Designing a minibinder for a DUF2750 protein

The target is a DUF2750 domain-containing protein from Bacteroidota, possibly one domain of it. Its site combines strands, helices and loops, mixing hydrophobic and acidic side chains.

Target sequence: MSKLNFEKMGDNERYAFLIESAVKNREIWLLKATEGMYAMLEDDNGNQYIPVWPEMKAAADYANDGWEDYTTDRMGIGEYLEWMNELDEDKILVAAFPITGKPIIPINPKVIKEHISNEMNAD

Starting binder, 65 residues: MPDLNPADREYLERLIREYRAEVTVVREGDRVIYIVRYRKGGRRFQLDLKRDPNGQRRGFYLPRR

Backbone model:
């Protein structure tokens, strides 16, 4: 999908695309700095979010707007599901498929884990 | 602290008090950037204290070691 097509998607469509892509490609994309530091966003209430993307290019496009030192990082879906338990313990949320200039789509780590797992197990 | 609004100043003071946060002040031209590093629950965090135009702060989350 091109950058322009993603910008036309509503929140629900972006979230569904993220889940479908993660299961189809068995991967999810993050931004990572040196020494294993993962990109994090914090809103005006102090909530903390780890952003994720369905595709490398979507993550890279987001990084070009102020996070030029971050590189894209592919995580296999199995490893990601295990990581969601750790984020839940730390009370860190997921920012699903953020687009520069649009509000964060917040999701609980256990909820996104459930949605991915259900999609994997669908007929 | 130059260029730091009262709400951000209060938040920084709380991070210092609660987590013994370390602050690095970086000058980029005529801008002043506050980078805050702290540990919480055995994890390391780093924040650019200044909010972006959308009201969000950018930073890093480092998994437990």
């Amino acid at each position: 999908m091109s950058k322009l097509n993603f910008e036309k998607m509503g929140d629900n469509e972006r979230y569904a695309f993220l889940i479908e892509s993660a299961v189809k490609n068995r991967e999810i994309w993050l931004l990572k700095a040196t020494e294993g530091m993962y990109a994090m966003l914090e809103d005006d209430n102090g909530n903390q979010y780890i952003p994720v993307w369905p595709e490398m290019k979507a993550a890279a496009d987001y990084a070009n707007d102020g996070w030029e030192d971050y590189t894209t990082d592919r995580m296999g879906i199995g490893e990601y599901l295990e990581w969601m338990n750790e984020l839940d313990e730390d009370k860190i949320l997921v920012a699903a498929f953020p687009i520069t200039g649009k509000p964060i789509i917040p999701i609980n780590p256990k909820v996104i884990k459930e949605h991915i797992s259900n999609e994997m197990n669908a007929d | 602290m130059p260029d730091l609004n009262p709400a951000d100043r209060e938040y920084l003071e709380r991070l210092i008090r609660e987590y013994r946060a370390e602050v690095t002040v970086v000058r980029e031209g005529d801008r002043v950037i506050y980078i805050v590093r702290y540990r919480k629950g055995g994890r390391r965090f780093q924040l650019d204290l200044k909010r972006d135009p959308n009201g969000q702060r950018r930073g890093f989350y480092l998994p437990r070691r």

Every complex here is a computer model, and every binding outcome is predicted from those models rather than measured. Each design is built on, and compared with, the best so far: the incumbent.

1. Q: What is the predicted impact of K40I with F60S on binding strength? A: It decreases, and the model cannot place the binder reliably. The binder's Lys40 only grazes the target's Gln48, but Phe60 rests against target Ala33, Met37 and Tyr70. Losing that ring is the likelier cause, though the replacements are not separated.

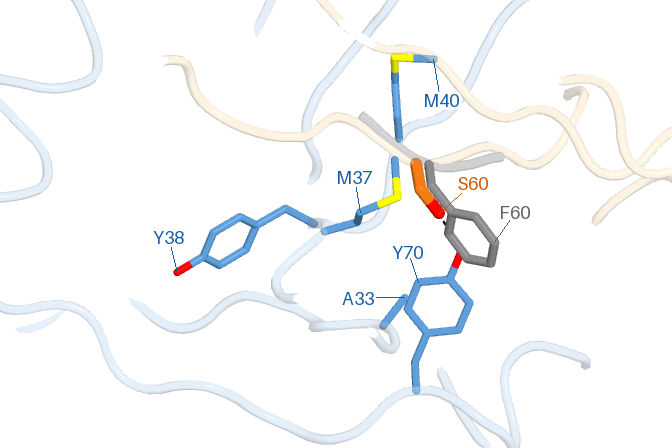
F60S near target Ala33, Met37 and Tyr70, with the old side chain gray, the new one orange and target residues blue. In every panel, a dashed line is a polar contact in that particular model; a bond that most other predictions lack is treated as absent in the text.

2. Q: Is predicted binding better after Q56G with R58K? A: No, it's worse, with no dependable pose. The incumbent's Gln56 packs against target Ile104, while Arg58 lies on target Trp67 and hydrogen-bonds to the backbone of Asp65. Glycine may loosen the binder's strand, and lysine lacks arginine's flat guanidinium group; either could matter.

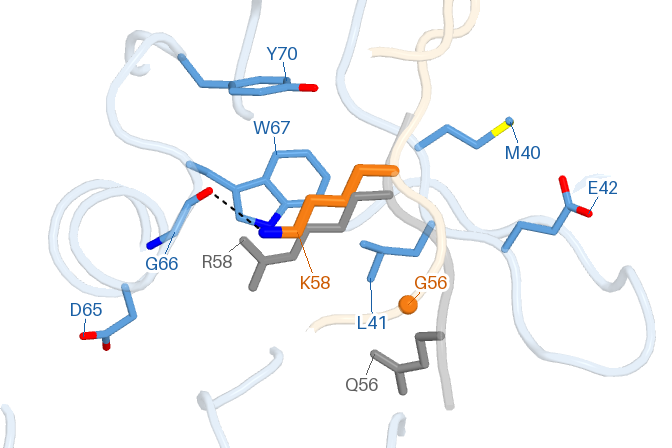
Q56G and R58K with target Leu41, Asp65 and Trp67.

3. Q: Good or bad for predicted binding: Q56Y? A: Neither; it stays about the same. Tyrosine keeps the contact with target Ile104 and adds Leu41 and Asp43, but hydrogen bonds to target Gln48 and Asp65 disappear elsewhere. Gains and losses may cancel, and the incumbent stays.

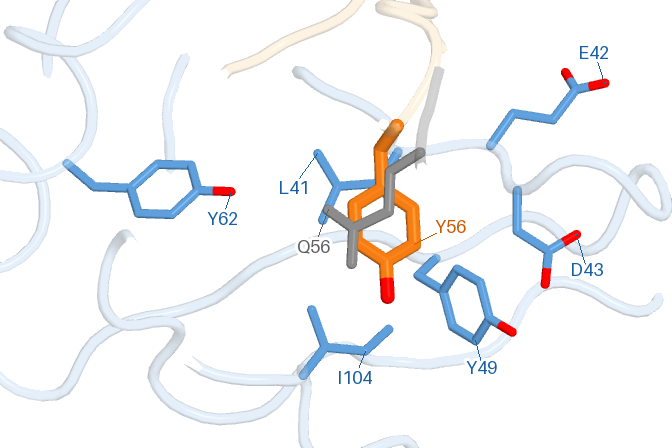
Q56Y beside target Leu41, Asp43 and Ile104.

4. Q: How does F60Y affect computed binding strength? A: It falls, and the binder's position becomes uncertain. Only a hydroxyl is added to the ring that meets target Ala33, Met37 and Tyr70, suggesting a snug patch with little tolerance for polar groups.

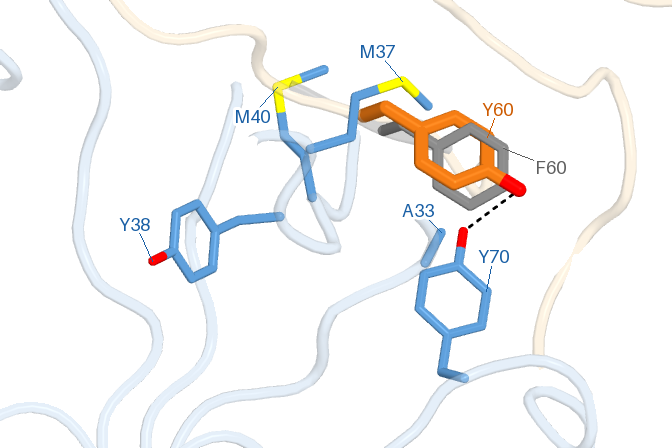
F60Y among target Ala33, Met37 and Tyr70.

5. Q: Is binding expected to improve after F45V with R58I? A: No, it worsens, and no trustworthy complex emerges. The binder's Phe45 covers target Met40, Gln48 and Ile92, a span valine probably cannot match. Isoleucine also cannot supply Arg58's side-chain hydrogen bonding near target Asp65. The blame cannot be divided.

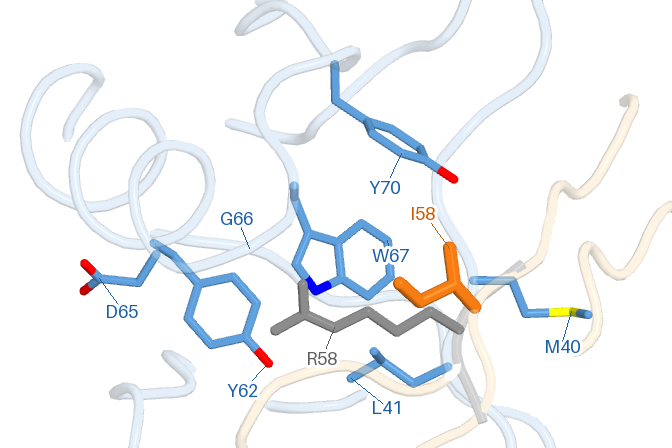
R58I near target Asp65 and Trp67.

6. Q: Is Y61I good or bad for modelled binding? A: Good, by a large margin, and this design becomes the incumbent. Isoleucine keeps the backbone hydrogen bond to target Tyr38 and packs against Tyr38 and Ile50. It gives up tyrosine's contacts with target Met40, Trp83, Leu87, Asp90 and Ile92, while the binder's Tyr11 and Arg14 now reach target Asp44. A compact, beta-branched side chain suits a strand and may let the whole binder seat better.

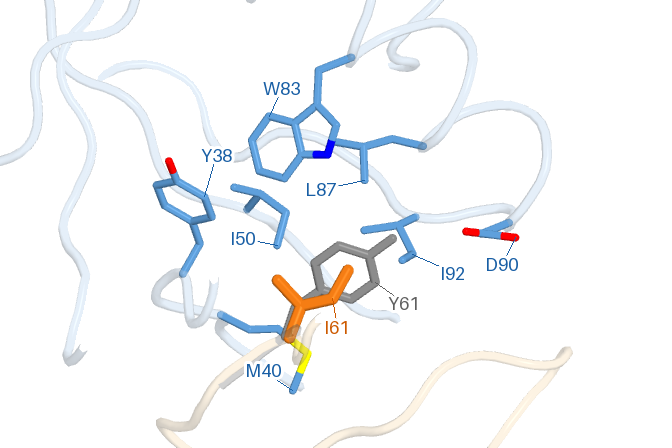
Y61I with target Tyr38, Ile50, Trp83 and Leu87.

7. Q: What does G59L do to predicted binding strength? A: It drops sharply, leaving no credible pose. The binder's Gly59 pairs backbone to backbone with target Met40. The strands probably approach too closely here to admit a leucine.

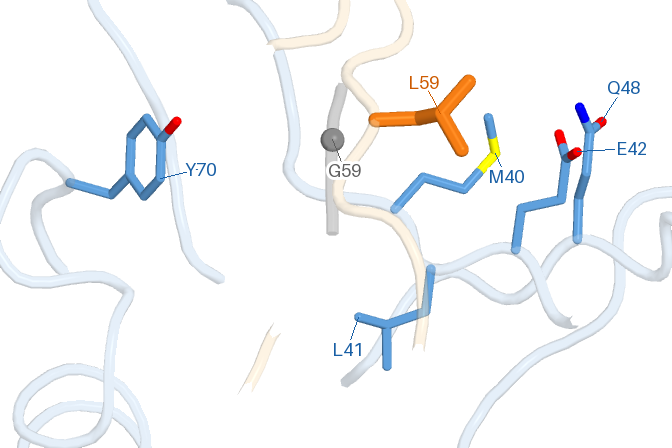
G59L beside target Met40, Glu42 and Gln48.

8. Q: Is computed binding better after F45Y with L62E? A: No, it's worse. Binder Tyr45 still meets target Met40 and Gln48 but loses Ile92, and Glu62 hardly reaches target Met37, where leucine packed. Both replacements bring polarity to hydrophobic contacts, so either may be responsible.

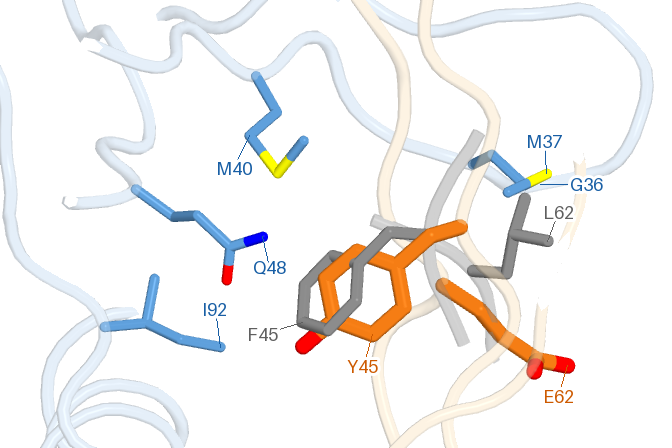
F45Y and L62E with target Met37, Met40, Gln48 and Ile92.

9. Q: Good or bad for expected binding: Q46R? A: Very bad. The binder's Gln46 only brushes target Met40, whereas arginine packs on Met37. Meanwhile, binder Tyr11 and Arg14 lose target Asp44. The longer side chain may shift the binder, though its own contacts do not explain so large a decline.

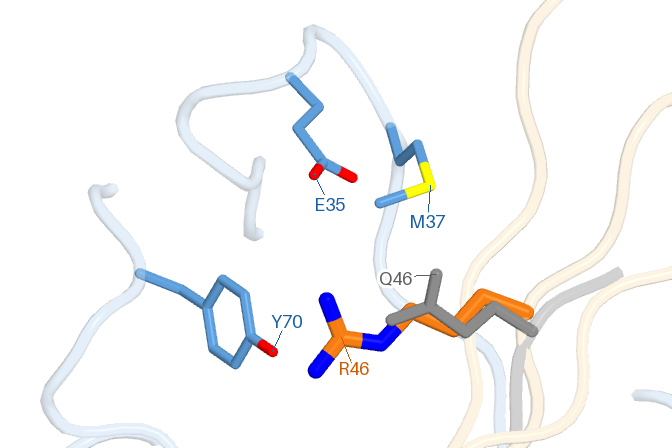
Q46R near target Glu35, Met37 and Tyr70.

10. Q: What is the impact of Y11R on modelled binding strength? A: It decreases greatly. Tyr11, in the binder's helix, hydrogen-bonds to target Glu42 and packs on Asp44. Arginine forms a salt bridge with Glu42 but loses that packing, and the binder's hydrogen bonds to the backbones of target Asp44 and Asp65 go too. The ring's fit seems to matter more than complementary charge.

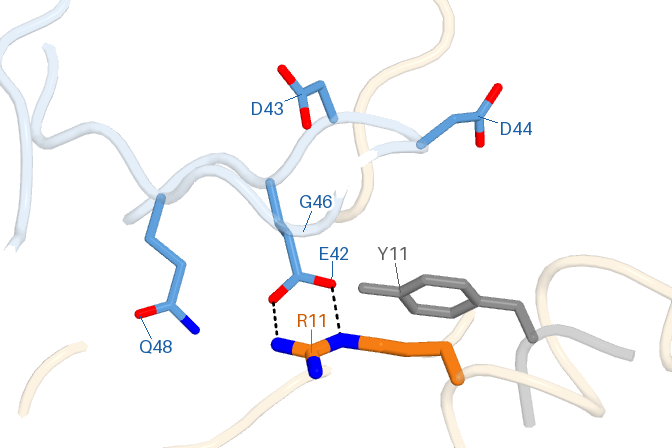
Y11R facing target Glu42 and Asp44.

11. Q: Is predicted binding better after R57M with F60V? A: No, it's far worse, and the docking is unresolved. Methionine cannot reproduce binder Arg57's salt bridge to target Asp44. Valine is probably too short for Phe60's patch, which in the incumbent includes target Tyr38. Both losses may contribute.

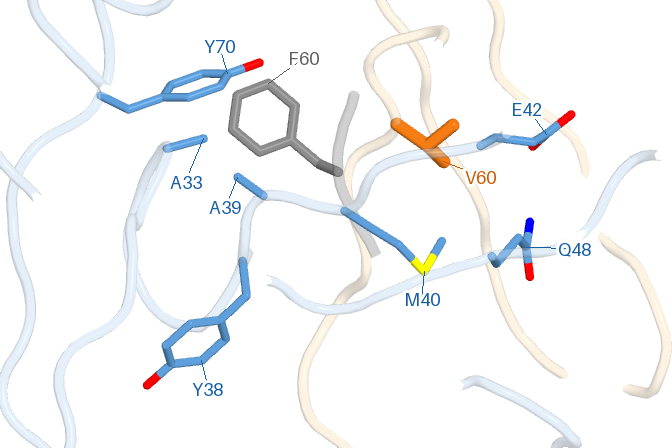
F60V with target Ala33, Tyr38 and Tyr70.

12. Q: Good or bad for computed binding: R57K with R58Q? A: Decidedly bad, with no reliable placement. The incumbent's arginines engage target Asp44 at position 57, and Asp65 and Trp67 at 58. Lysine keeps the charge and glutamine can still hydrogen-bond, but together they apparently cannot match arginine's reach and shape.

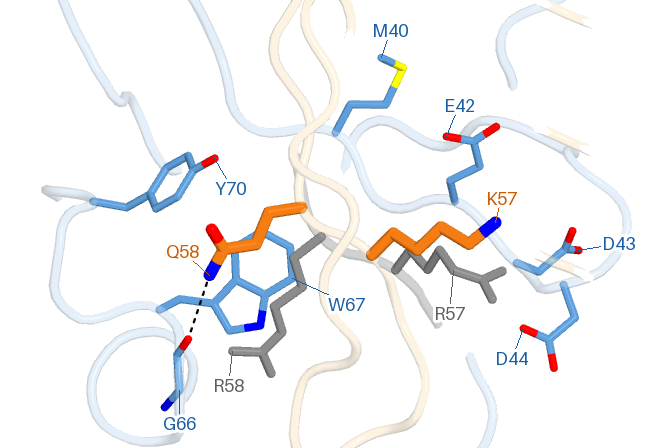
R57K and R58Q near target Glu42, Asp44 and Trp67.

13. Q: How does R43S with R58Y change predicted binding strength? A: It falls steeply, and the model settles on no convincing arrangement. Serine cannot keep binder Arg43's salt bridges to target Glu86 and Asp90, and tyrosine removes the charge near target Asp65. Each plausibly hurts on this acidic surface, but neither is tested alone.

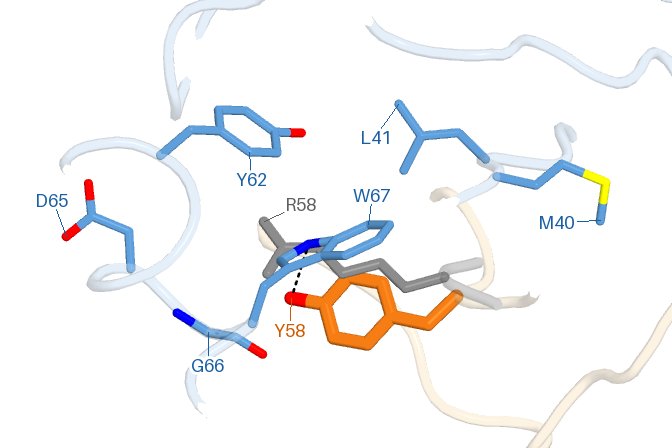
R58Y beside target Asp65 and Trp67.

14. Q: Is modelled binding better after I61F? A: No, it's much worse. Phenylalanine retains the contacts with target Tyr38 and Ile50 and reaches Trp83, Leu87 and Ile92, yet binder Tyr11 and Arg14 let go of target Asp44. The original tyrosine behaves similarly, which points to the ring itself, rather than its hydroxyl, as the obstacle to good seating.

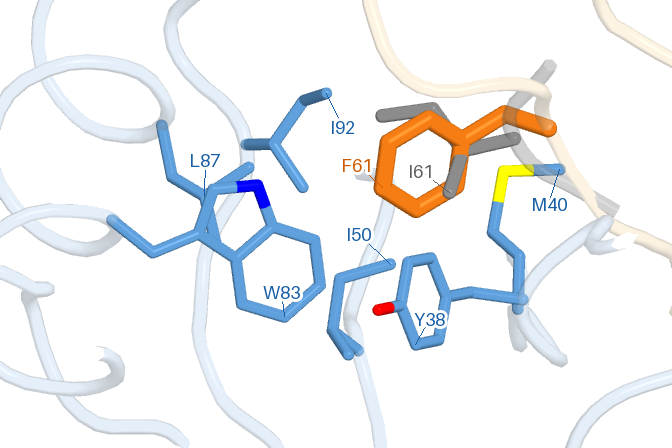
I61F among target Tyr38, Ile50, Trp83, Leu87 and Ile92.

15. Q: Good or bad for predicted binding: F60H? A: Strongly bad. Histidine still packs on target Ala33, Met37 and Tyr70, even hydrogen-bonding to Tyr70, but loses Tyr38. Binder Tyr11 and Arg14 also slip from target Asp44. As with serine, tyrosine and valine, the result suggests this patch needs a full-sized, nonpolar ring.

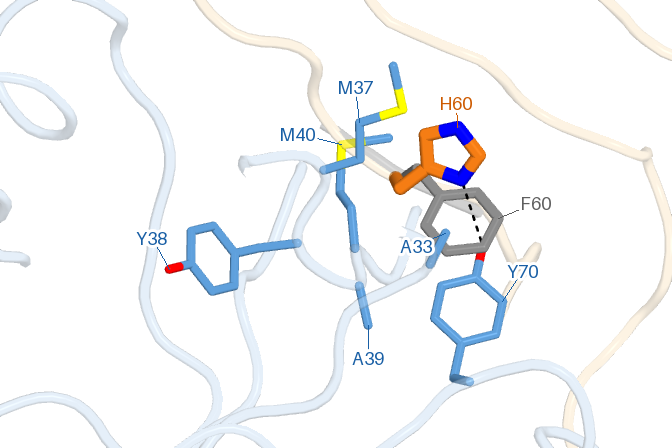
F60H with target Ala33, Met37, Tyr38 and Tyr70.

16. Q: What is the expected impact of Y11R with R58Q on binding strength? A: A large decrease. Binder Arg11 makes salt bridges with target Glu42 and Asp44, but Gln58 scarcely touches target Trp67 and loses the bond to Asp65. Binder Glu28 also comes near the like-charged target Asp69. Since Y11R alone does badly, glutamine's share is unclear.

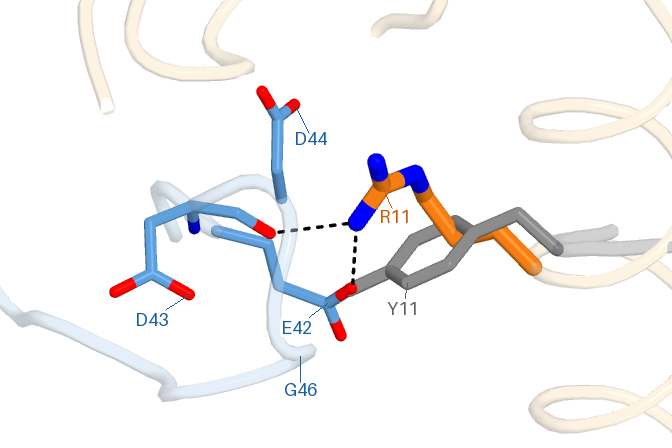
Y11R near target Glu42 and Asp44, with the old binder laid onto the new pose.

17. Q: Is computed binding better after A7V with Q56L? A: Better, yes, and both replacements enter the incumbent. Binder Val7 just brushes target Asp44, where alanine had no steady contact. Leu56 keeps glutamine's packing on target Asp43 but loses Ile104, and binder Arg43 regains packing against target Asp90. These small shifts do not clearly explain the gain, and neither replacement can take sole credit.

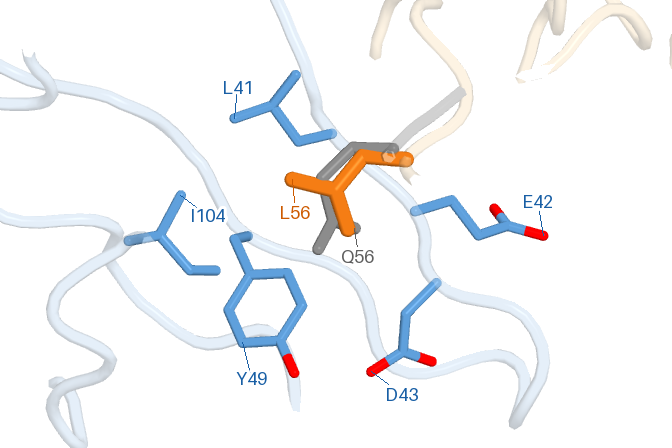
Q56L beside target Leu41, Asp43 and Ile104.

18. Q: Good or bad for modelled binding: Y11R with R43W? A: Very bad. Binder Trp43 packs broadly over target Trp83, Glu86, Leu87, Asp90 and Ile92 and hydrogen-bonds to Asp90, but forfeits arginine's salt bridges. Binder Arg11 again trades packing on target Asp44 for a salt bridge with Glu42. That replacement is damaging by itself, so we learn only that tryptophan does not rescue it.

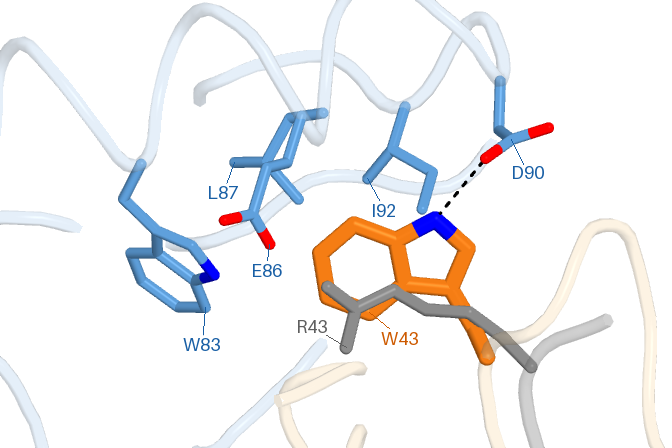
R43W against target Trp83, Glu86, Leu87, Asp90 and Ile92.

The best overall is design 17, carrying A7V, Q56L and Y61I. It is predicted to bind far better than the start, with a confidently modelled interface.

Final sequence: MPDLNPVDREYLERLIREYRAEVTVVREGDRVIYIVRYRKGGRRFQLDLKRDPNGLRRGFILPRR

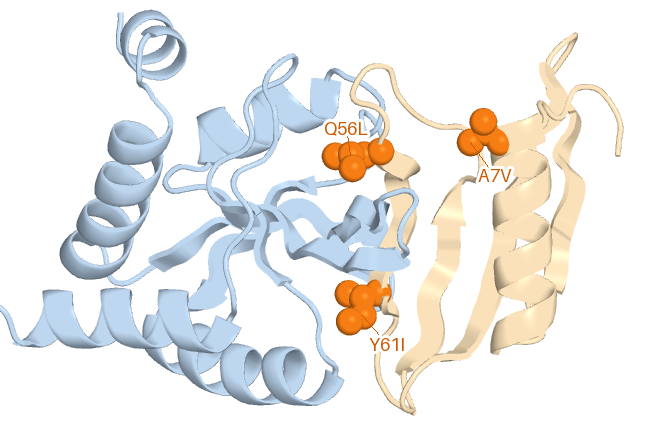
The final complex, target pale blue and binder pale orange, with side chains that differ from the start as orange spheres.

So what does this target want? The predictions favor a binder strand whose residues 57, 59 and 61 pair through their backbones with target Glu42, Met40 and Tyr38. Along that strand, they prefer glycine at 59, phenylalanine at 60 and compact isoleucine at 61, each supported by single replacements. Position 56 is more forgiving, with leucine in the best design.

Around this core, they favor binder Tyr11 against target Glu42 and Asp44, with binder Arg14 reaching the Asp44 backbone. Paired replacements give more tentative support to hydrophobic Phe45 and Leu62 in the binder, and to its arginines: 43 for target Glu86 and Asp90, 57 for Asp44, and 58 for Asp65 and Trp67.

In the binder, the predictions argue against bulk at 59, polar rings at 60, aromatic rings at 61, and arginine at 11 or 46. Extra packing or a new salt bridge appears to be worth little here if it unsettles the rest of the interface.